The binder covered a mixed surface on the YhcG N-terminal domain-containing protein from a Candidatus Woesearchaeota archaeon: nonpolar helix faces, basic side chains and loops with exposed backbone. The binding changes described here came from computer evaluation of predicted interfaces, so neither structures nor outcomes were measured.

Target sequence: MKLIKLHKKTDKRNYQHLILKIGRILELGRTKAIYAVNTILVNTYWEIGKQIVEYEQRVGENVGYGSKLFERIAFDLKNRYGKGFSRSNVIYMRIFYLKYQKSQTLSDQLTWSHYVELLEIDEDLERNFYEKECISEKWSKGIS

Starting minibinder, 82 residues: NEEDEEELEEDLKFNDKWEEMAKIISEALKSGNDDVEEILERLREKGINVSEEDLKELISLIKSGDPSWEEKMIRLVARQVQ

Folding the sequences together gives this model.
């Protein structure tokens, strides 16, 4: 019957559309994971900064090592894990957590070096402006 | 202090190397080229030395969307300073 044949043709088109939609979902998921690779270092440093701030809150800034806290952390982390844990870099990890707390989404297009530069800007609105400018410029240059 | 600035610069150079690793892997996977030996060669050209086994596992995790690829990458970055 013509209705059964038309139904089958419509079903075949619907199935082909289903397969195409699934294909686009898989490509988006793959692309998202590939772009997320760029953010893993930044996310790691954010989490380290979080632990440092929470430790400071628990023990207070008046305890023992005071201004020497970051030197001690850097020394211990360098001995256990190697490069990446200079005193200054540890301090930037702490500042990074403080400046990018909560509902802020970390960019998957910015590197740790970009964030280190941005963290030297004290004003939140100014830093946010340059962050967006940085992302726009990187997108425009895309080749390097 | 001059010593602190030099240490930070060394850390940023290490981070740049990590970012170059991520870029090379990302670009290869986006193009559909997951030839591990070719990727490993490009990494070596940039002074990045990871084992073939580690790279294979990392790429497999990324392609499958397994969230453990993040932990694997963190460990690989940490080893680059050893």
């Amino acid at each position: 019957m013509k209705l059964i044949k038309l139904h089958k043709k419509t079903d075949k088109r619907n199935y082909q559309h289903l397969i195409l939609k699934i294909g686009r979902i898989l490509e988006l998921g793959r692309t998202k994971a590939i772009y997320a690779v760029n953010t893993i270092l930044v996310n790691t440093y954010w989490e380290i900064g979080k632990q440092i701030v929470e430790y400071e809150q628990r023990v207070g800034e008046n305890v023992g090592y005071g201004s020497k806290l970051f030197e001690r952390i850097a020394f211990d982390l360098k001995n256990r894990y190697g490069k990446g844990f200079s005193r200054s870099n540890v301090i930037y990890m702490r500042i990074f957590y403080l400046k990018y707390q909560k509902s802020q989404t970390l960019s998957d297009q910015l590197t740790w070096s970009h964030y280190v530069e941005l963290l030297e800007i004290d004003e939140d609105l100014e830093r946010n402006f340059y962050e967006k400018e940085c992302i726009s410029e990187k997108w425009s240059k895309g080749i390097s | 202090n001059e010593e602190d600035e030099e240490e930070l610069e060394e850390d940023l150079k290490f981070n740049d190397k990590w970012e170059e690793m991520a870029k090379i892997i990302s670009e290869a996977l986006k193009s559909g080229n997951d030839d591990v030996e070719e990727i490993l060669e490009r990494l070596r050209e940039k002074g990045i030395n990871v084992s073939e086994e580690d790279l294979k596992e990392l790429i497999s995790l990324i392609k499958s969307g397994d969230p453990s690829w993040e932990e694997k990458m963190i460990r690989l970055v940490a080893r680059q300073v050893q």

The binder's first helix made nearly all the starting contacts, running from the target's Arg87 and Lys78, past its Gly84–Ser86 loop, to its Val37 and Ile34. Each round swapped binder residues in the current lead, initially this starting design.

## Round 1

In L12A/E19P/E70S, Leu12 had rested on the target's Val116, while Glu19 had touched target Thr111 and hydrogen-bonded to the Trp112 backbone. Glu70 had no steady partner. The combination was expected to reduce affinity, and no reliable pose emerged. Alanine shortens a nonpolar contact and proline disrupts helices, so either may have contributed.

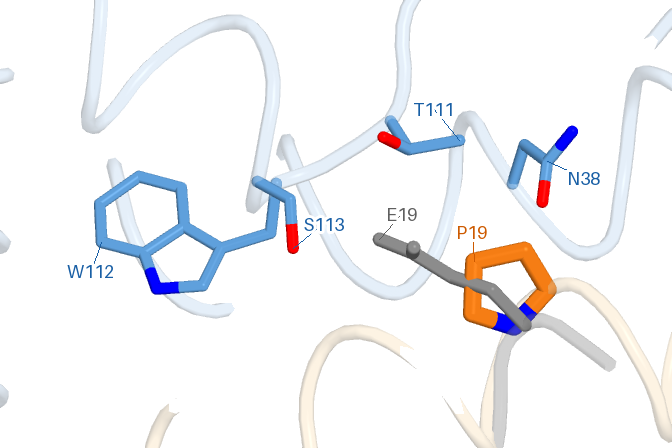
E19P near target Thr111 and Trp112, with the old side chain gray, the new one orange and target residues blue. Dashes in these pictures mark polar contacts in a single prediction; the discussion ignores those that don't recur across predictions.

## Round 2

E7S/D11E/L12Y/E70Q revisited positions 12 and 70 and changed two more acids. Glu7 had formed a salt bridge with target Lys78, and Asp11 had hydrogen-bonded to the target's Gly84–Ser86 backbone and to Ser86 itself. Predicted affinity fell, and the binder could not be placed with confidence. Serine cannot form the salt bridge, and glutamate may have overreached the loop.

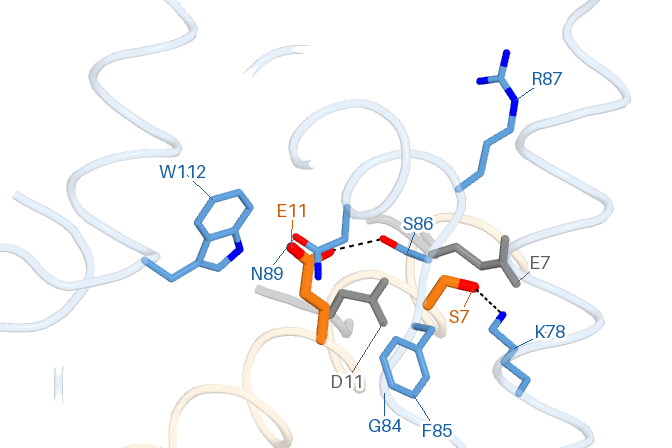
D11E and E7S beside target Lys78, Gly84, Phe85 and Ser86.

## Round 3

L12I/L29S changed the leucine on target Val116 and another with no lasting target contact. This pair was expected to lower affinity. The pose was too uncertain to explain why, although both replacements favor helices less than leucine does.

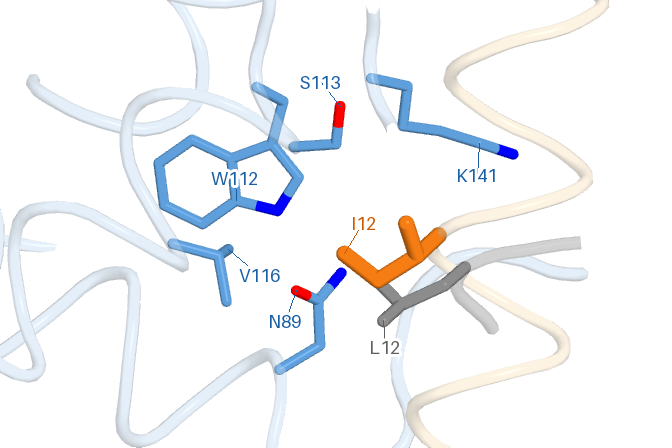
L12I near target Trp112, Ser113 and Val116.

## Round 4

D11Q/L29W replaced the loop-binding aspartate and the noncontacting Leu29. A reduction in affinity was predicted, with no trustworthy arrangement of the chains. Glutamine is longer and neutral, which may suit the target's backbone NH groups less well than a compact carboxylate.

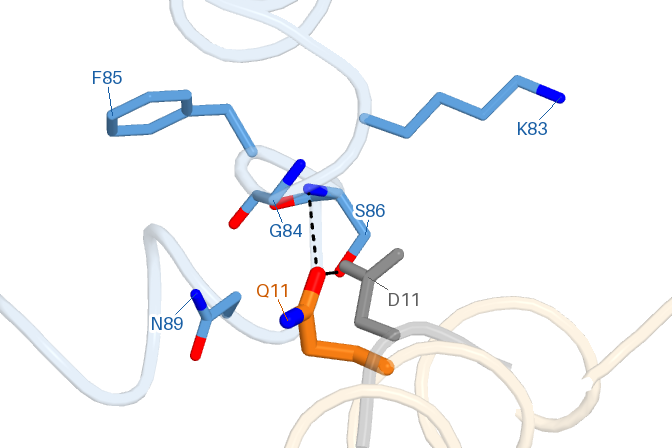
D11Q at the target's Gly84, Phe85 and Ser86.

## Round 5

D16S/L29E altered Asp16, which had hydrogen-bonded to target Ser113, along with Leu29. The swaps were expected to weaken binding and left the pose unresolved. Serine may have been too short to keep that bond, though the change at 29 could also have mattered.

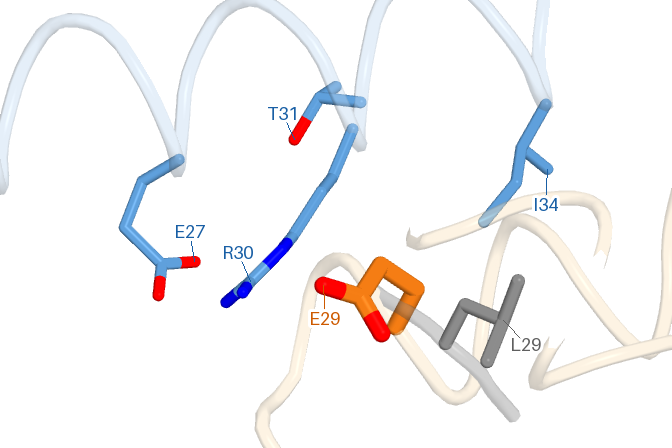
L29E near target Glu27, Arg30 and Ile34.

## Round 6

Before D4N/N15Q/W69L, Asp4 had paired with target Arg87, Asn15 had touched target Leu41 and hydrogen-bonded to Tyr45, and Trp69 had grazed target Ala33 and Val37. Expected affinity dropped, and no dependable complex was modelled. Neutralizing the acid or lengthening the amide could have disturbed those polar pairings.

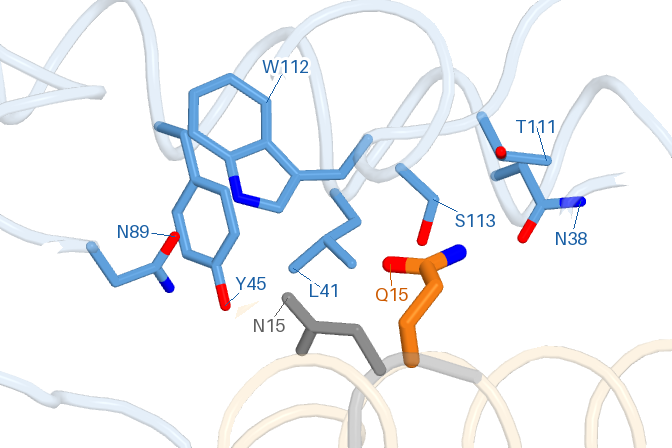
N15Q among target Leu41, Tyr45 and Asn89.

## Round 7

E7L/L12F/E19D/E70Y changed the binder's partners for target Lys78, Val116 and Trp112, plus the unengaged Glu70. Together they were expected to reduce affinity. With the binder's placement in doubt, no single cause could be assigned, though leucine could not have kept the salt bridge.

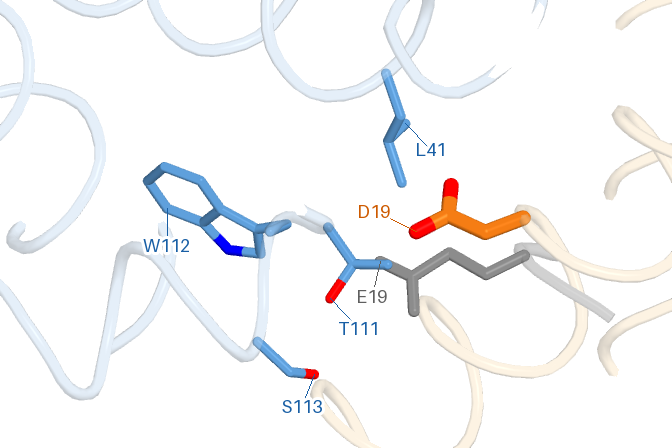
E19D near target Leu41, Thr111 and Trp112.

## Round 8

A22V/S26E/K30R enlarged Ala22, which lay on target Val37, Ser26, which met target Ile34, and Lys30, which met Ile34 and Tyr35. The prediction was for reduced affinity, without a credible pose. Extra bulk may have crowded this closely approaching target helix.

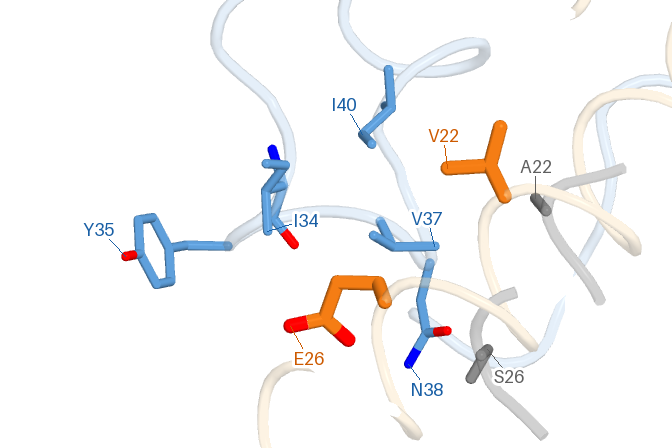
A22V and S26E facing target Ile34, Tyr35 and Val37.

## Round 9

D11S/A22L/E70D changed the residues on the target's Gly84–Ser86 loop and Val37, and shortened the free Glu70. Affinity was expected to decline, and the docking remained uncertain. Serine may have been a poor substitute for the carboxylate, or leucine too large for alanine's space.

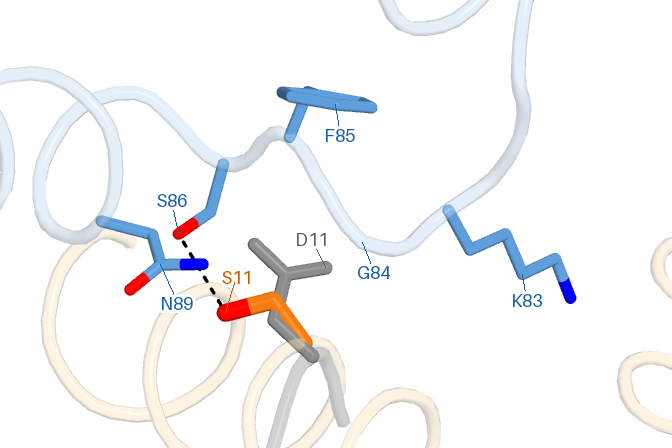
D11S beside the target's Gly84, Phe85 and Ser86.

## Round 10

D11T/E71Q replaced the loop-binding Asp11 and Glu71, which had no regular target partner. These swaps were expected to reduce affinity and gave no convincing pose. Every variant so far that changed Asp11 had lost ground, suggesting that its length and charge both mattered, although it was never changed alone.

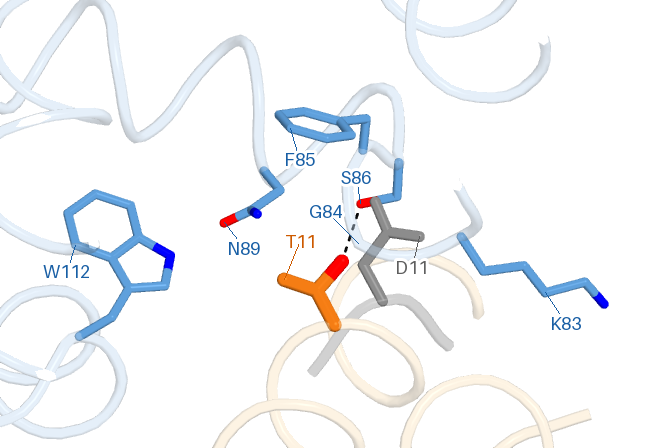
D11T next to target Gly84, Phe85 and Ser86.

## Round 11

W18F/E70F put phenylalanine in place of Trp18, which had only brushed target Val37, and the unengaged Glu70. The pair was expected to enhance affinity greatly and became the current lead.

Phe18 settled on target Ile40 and Leu41, Phe70 lightly touched Ile40 and Thr44, and the binder's Asn15 gained a hydrogen bond to target Asn89. The smaller ring at 18 probably fitted this nonpolar patch better, while Phe70 offered it a greasy neighbor in place of a charge. Neither swap could be credited alone.

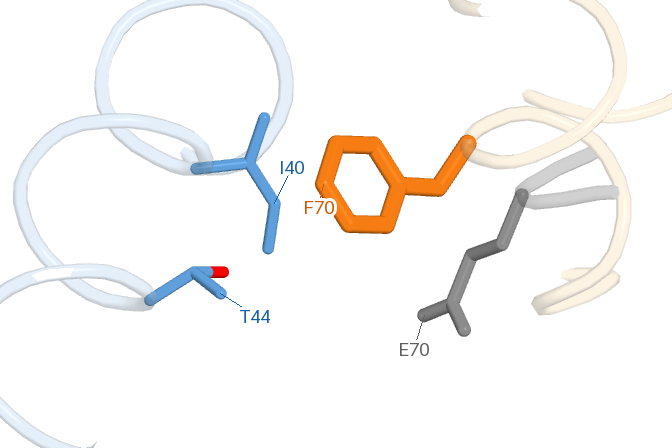
E70F near target Ile40 and Thr44, with the old binder laid onto the new pose.

## Round 12

E19D/I74M/R75K/Q82E came next. In the current lead, Glu19 touched target Leu41 and Thr111 and bonded to the Trp112 backbone, Gln82 skimmed target Lys83, and Ile74 and Arg75 had no steady partners. An enhancement in affinity was predicted, and all four were carried forward.

Asp19 gave up Leu41 but kept the other contacts. Glu82 lay against target Lys83, Met74 grazed it, Lys75 stayed free, and Phe70 now rested on target Thr44. An acid near the lysine plausibly helped. E19D had also appeared in round 7, so its own effect remained unclear.

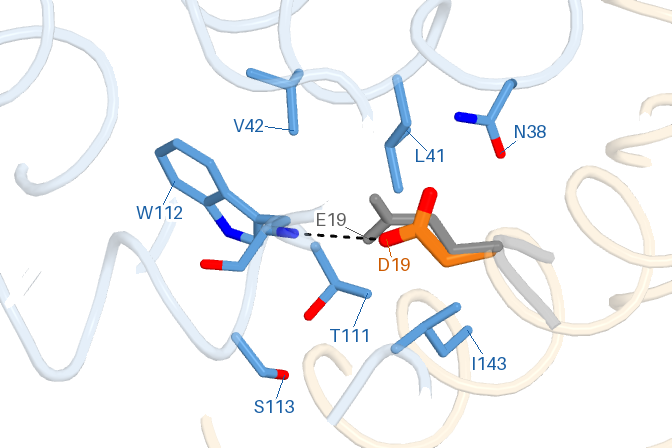
E19D beside target Leu41, Thr111 and Trp112.

## Round 13

E7T/S26T/K30W/V81W changed the partners of target Lys78 and Ser86 (Glu7), Asn38 (Ser26), Ile34 and Tyr35 (Lys30), and Lys83 (Val81). The set was expected to reduce affinity.

Thr7 lost the salt bridge, and Trp81 stayed on Lys83. Thr26 moved to target Ala33 and Val37, and Trp30 to Gly29 and Arg30. The binder's Lys23 gained contacts, but its Asp19 and Ala22 lost theirs, suggesting that the helix had shifted off established anchors.

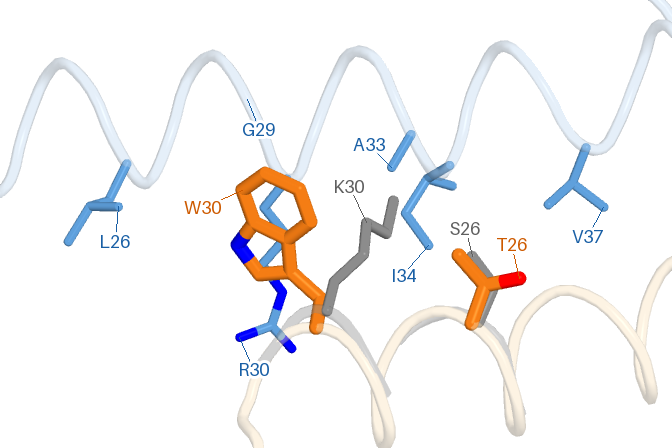
K30W and S26T near target Gly29, Arg30, Ala33 and Val37, with the old binder laid onto the new pose.

## Round 14

D11S/A22G trimmed the aspartate on the target's Gly84–Ser86 loop and the alanine on its Val37. Modelled affinity went down.

Ser11 still hydrogen-bonded to Ser86 but lost the backbone bonds, and Gly22 only grazed Val37 and Asn38. The binder's Asp19 also lost its bond to target Trp112. New contacts from the fourth helix apparently did not compensate. A lone hydroxyl probably could not replace the carboxylate's network, and glycine tends to loosen helices.

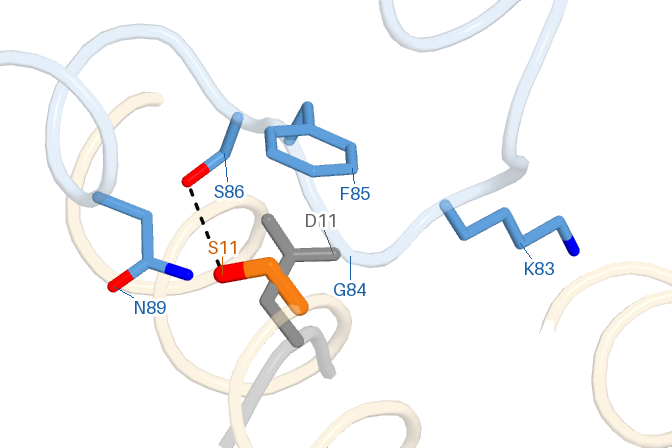
D11S against target Gly84, Phe85 and Ser86.

## Round 15

D16Y/S26H introduced rings where Asp16 had bonded to target Ser113 and Ser26 had touched target Asn38. This was expected to reduce affinity sharply.

Tyr16 made only glancing contact with Ser113, and the binder's Asn15 lost its bond to target Asn89. His26 spread across target Ile34, Tyr35 and Asn38. The added contact there likely could not make up for the lost hydrogen bonds.

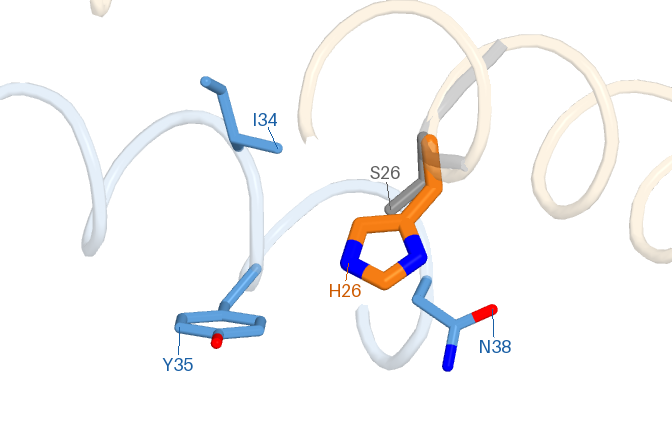
S26H beside target Ile34, Tyr35 and Asn38.

## Round 16

In E7D/F14L/I62L/V81I, Glu7 had paired with target Lys78, Phe14 had covered target Lys83 and Gly84, Ile62 had met target Val37, and Val81 had met Lys83. Though conservative, the swaps were expected to lower affinity.

Asp7 lost the salt bridge, presumably for lack of reach. Leu14 kept only Lys83, Leu62 moved to target Ile34, and Ile81 disengaged. The binder's Asp11, Asn15 and Asp19 also lost hydrogen bonding, suggesting that small shape changes had loosened the wider interface.

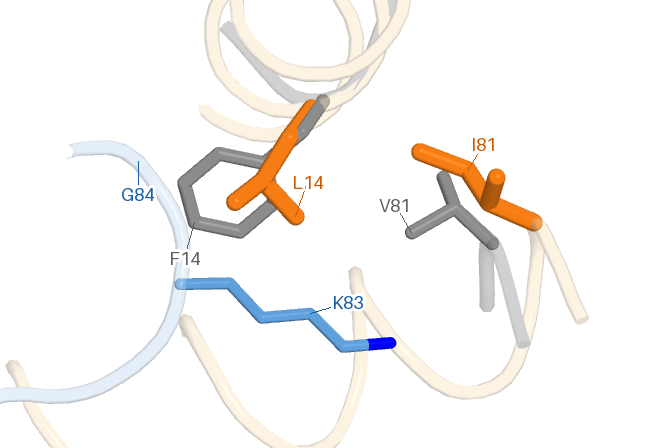
F14L and V81I near target Lys83 and Gly84.

## Round 17

W69Y/E71L/A78S altered the fourth helix, where Trp69 lay on target Ala36, Val37 and Ile40, Glu71 had no steady partner, and Ala78 touched target Lys83. The trio was expected to enhance affinity and became the current lead.

Tyr69 kept Val37 and Ile40, Leu71 reached target Leu26 and Glu27, and Ser78 only brushed Lys83. The binder's Pro67 gained target Leu28 and Gly29, and its Asp19 regained Leu41. Leucine probably suited this spot better than an acid near Glu27, though no swap was isolated.

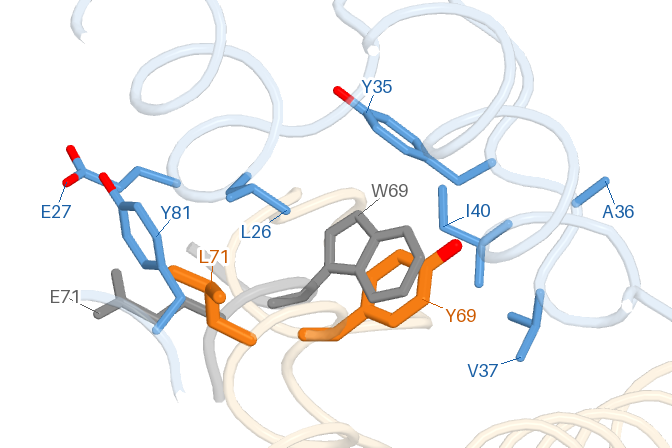
W69Y and E71L near target Leu26, Glu27, Val37 and Ile40.

## What the target wants

The best design came from round 17 and carried W18F/E19D/W69Y/E70F/E71L/I74M/R75K/A78S/Q82E. Its interface was modelled with confidence, and its predicted affinity far exceeded that of the start.

Final sequence: NEEDEEELEEDLKFNDKFDEMAKIISEALKSGNDDVEEILERLREKGINVSEEDLKELISLIKSGDPSYFLKMMKLVSRQVE

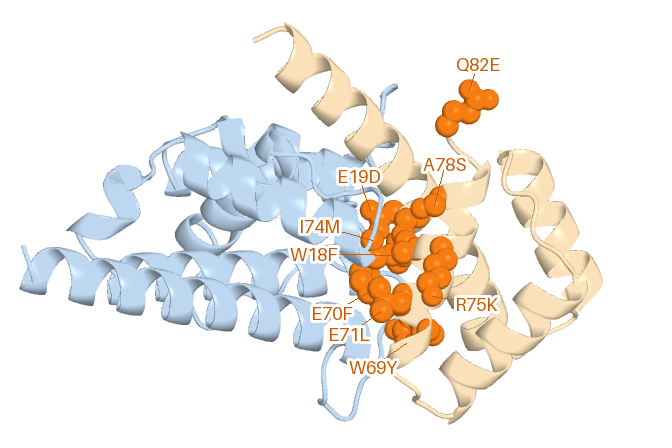
The final complex, with the target pale blue, the binder pale orange and side chains that differ from the start as orange spheres.

The predictions favored keeping the first helix's polar anchors: Asp4 for target Arg87, a long acid at 7 for Lys78, Asp11 for the Gly84–Ser86 backbone, Asn15 for Tyr45 and Asn89, Asp16 for Ser113, and an acid at 19 for the Trp112 backbone. Between them, the binder's Leu8, Leu12 and Phe14 covered target Tyr92, Val116 and Lys83, respectively.

They also favored nonpolar coverage: phenylalanines at binder positions 18 and 70 over target Ile40 and Leu41, Tyr69 on target Val37 and Ile40, Leu71 on target Leu26, and Met74 on target Phe85.

With the caution that swaps always came in groups, the predictions argued against replacing Asp11 or Asp16, shortening or neutralizing Glu7, enlarging the small residues at 22 and 26, and putting proline or glycine in the first helix.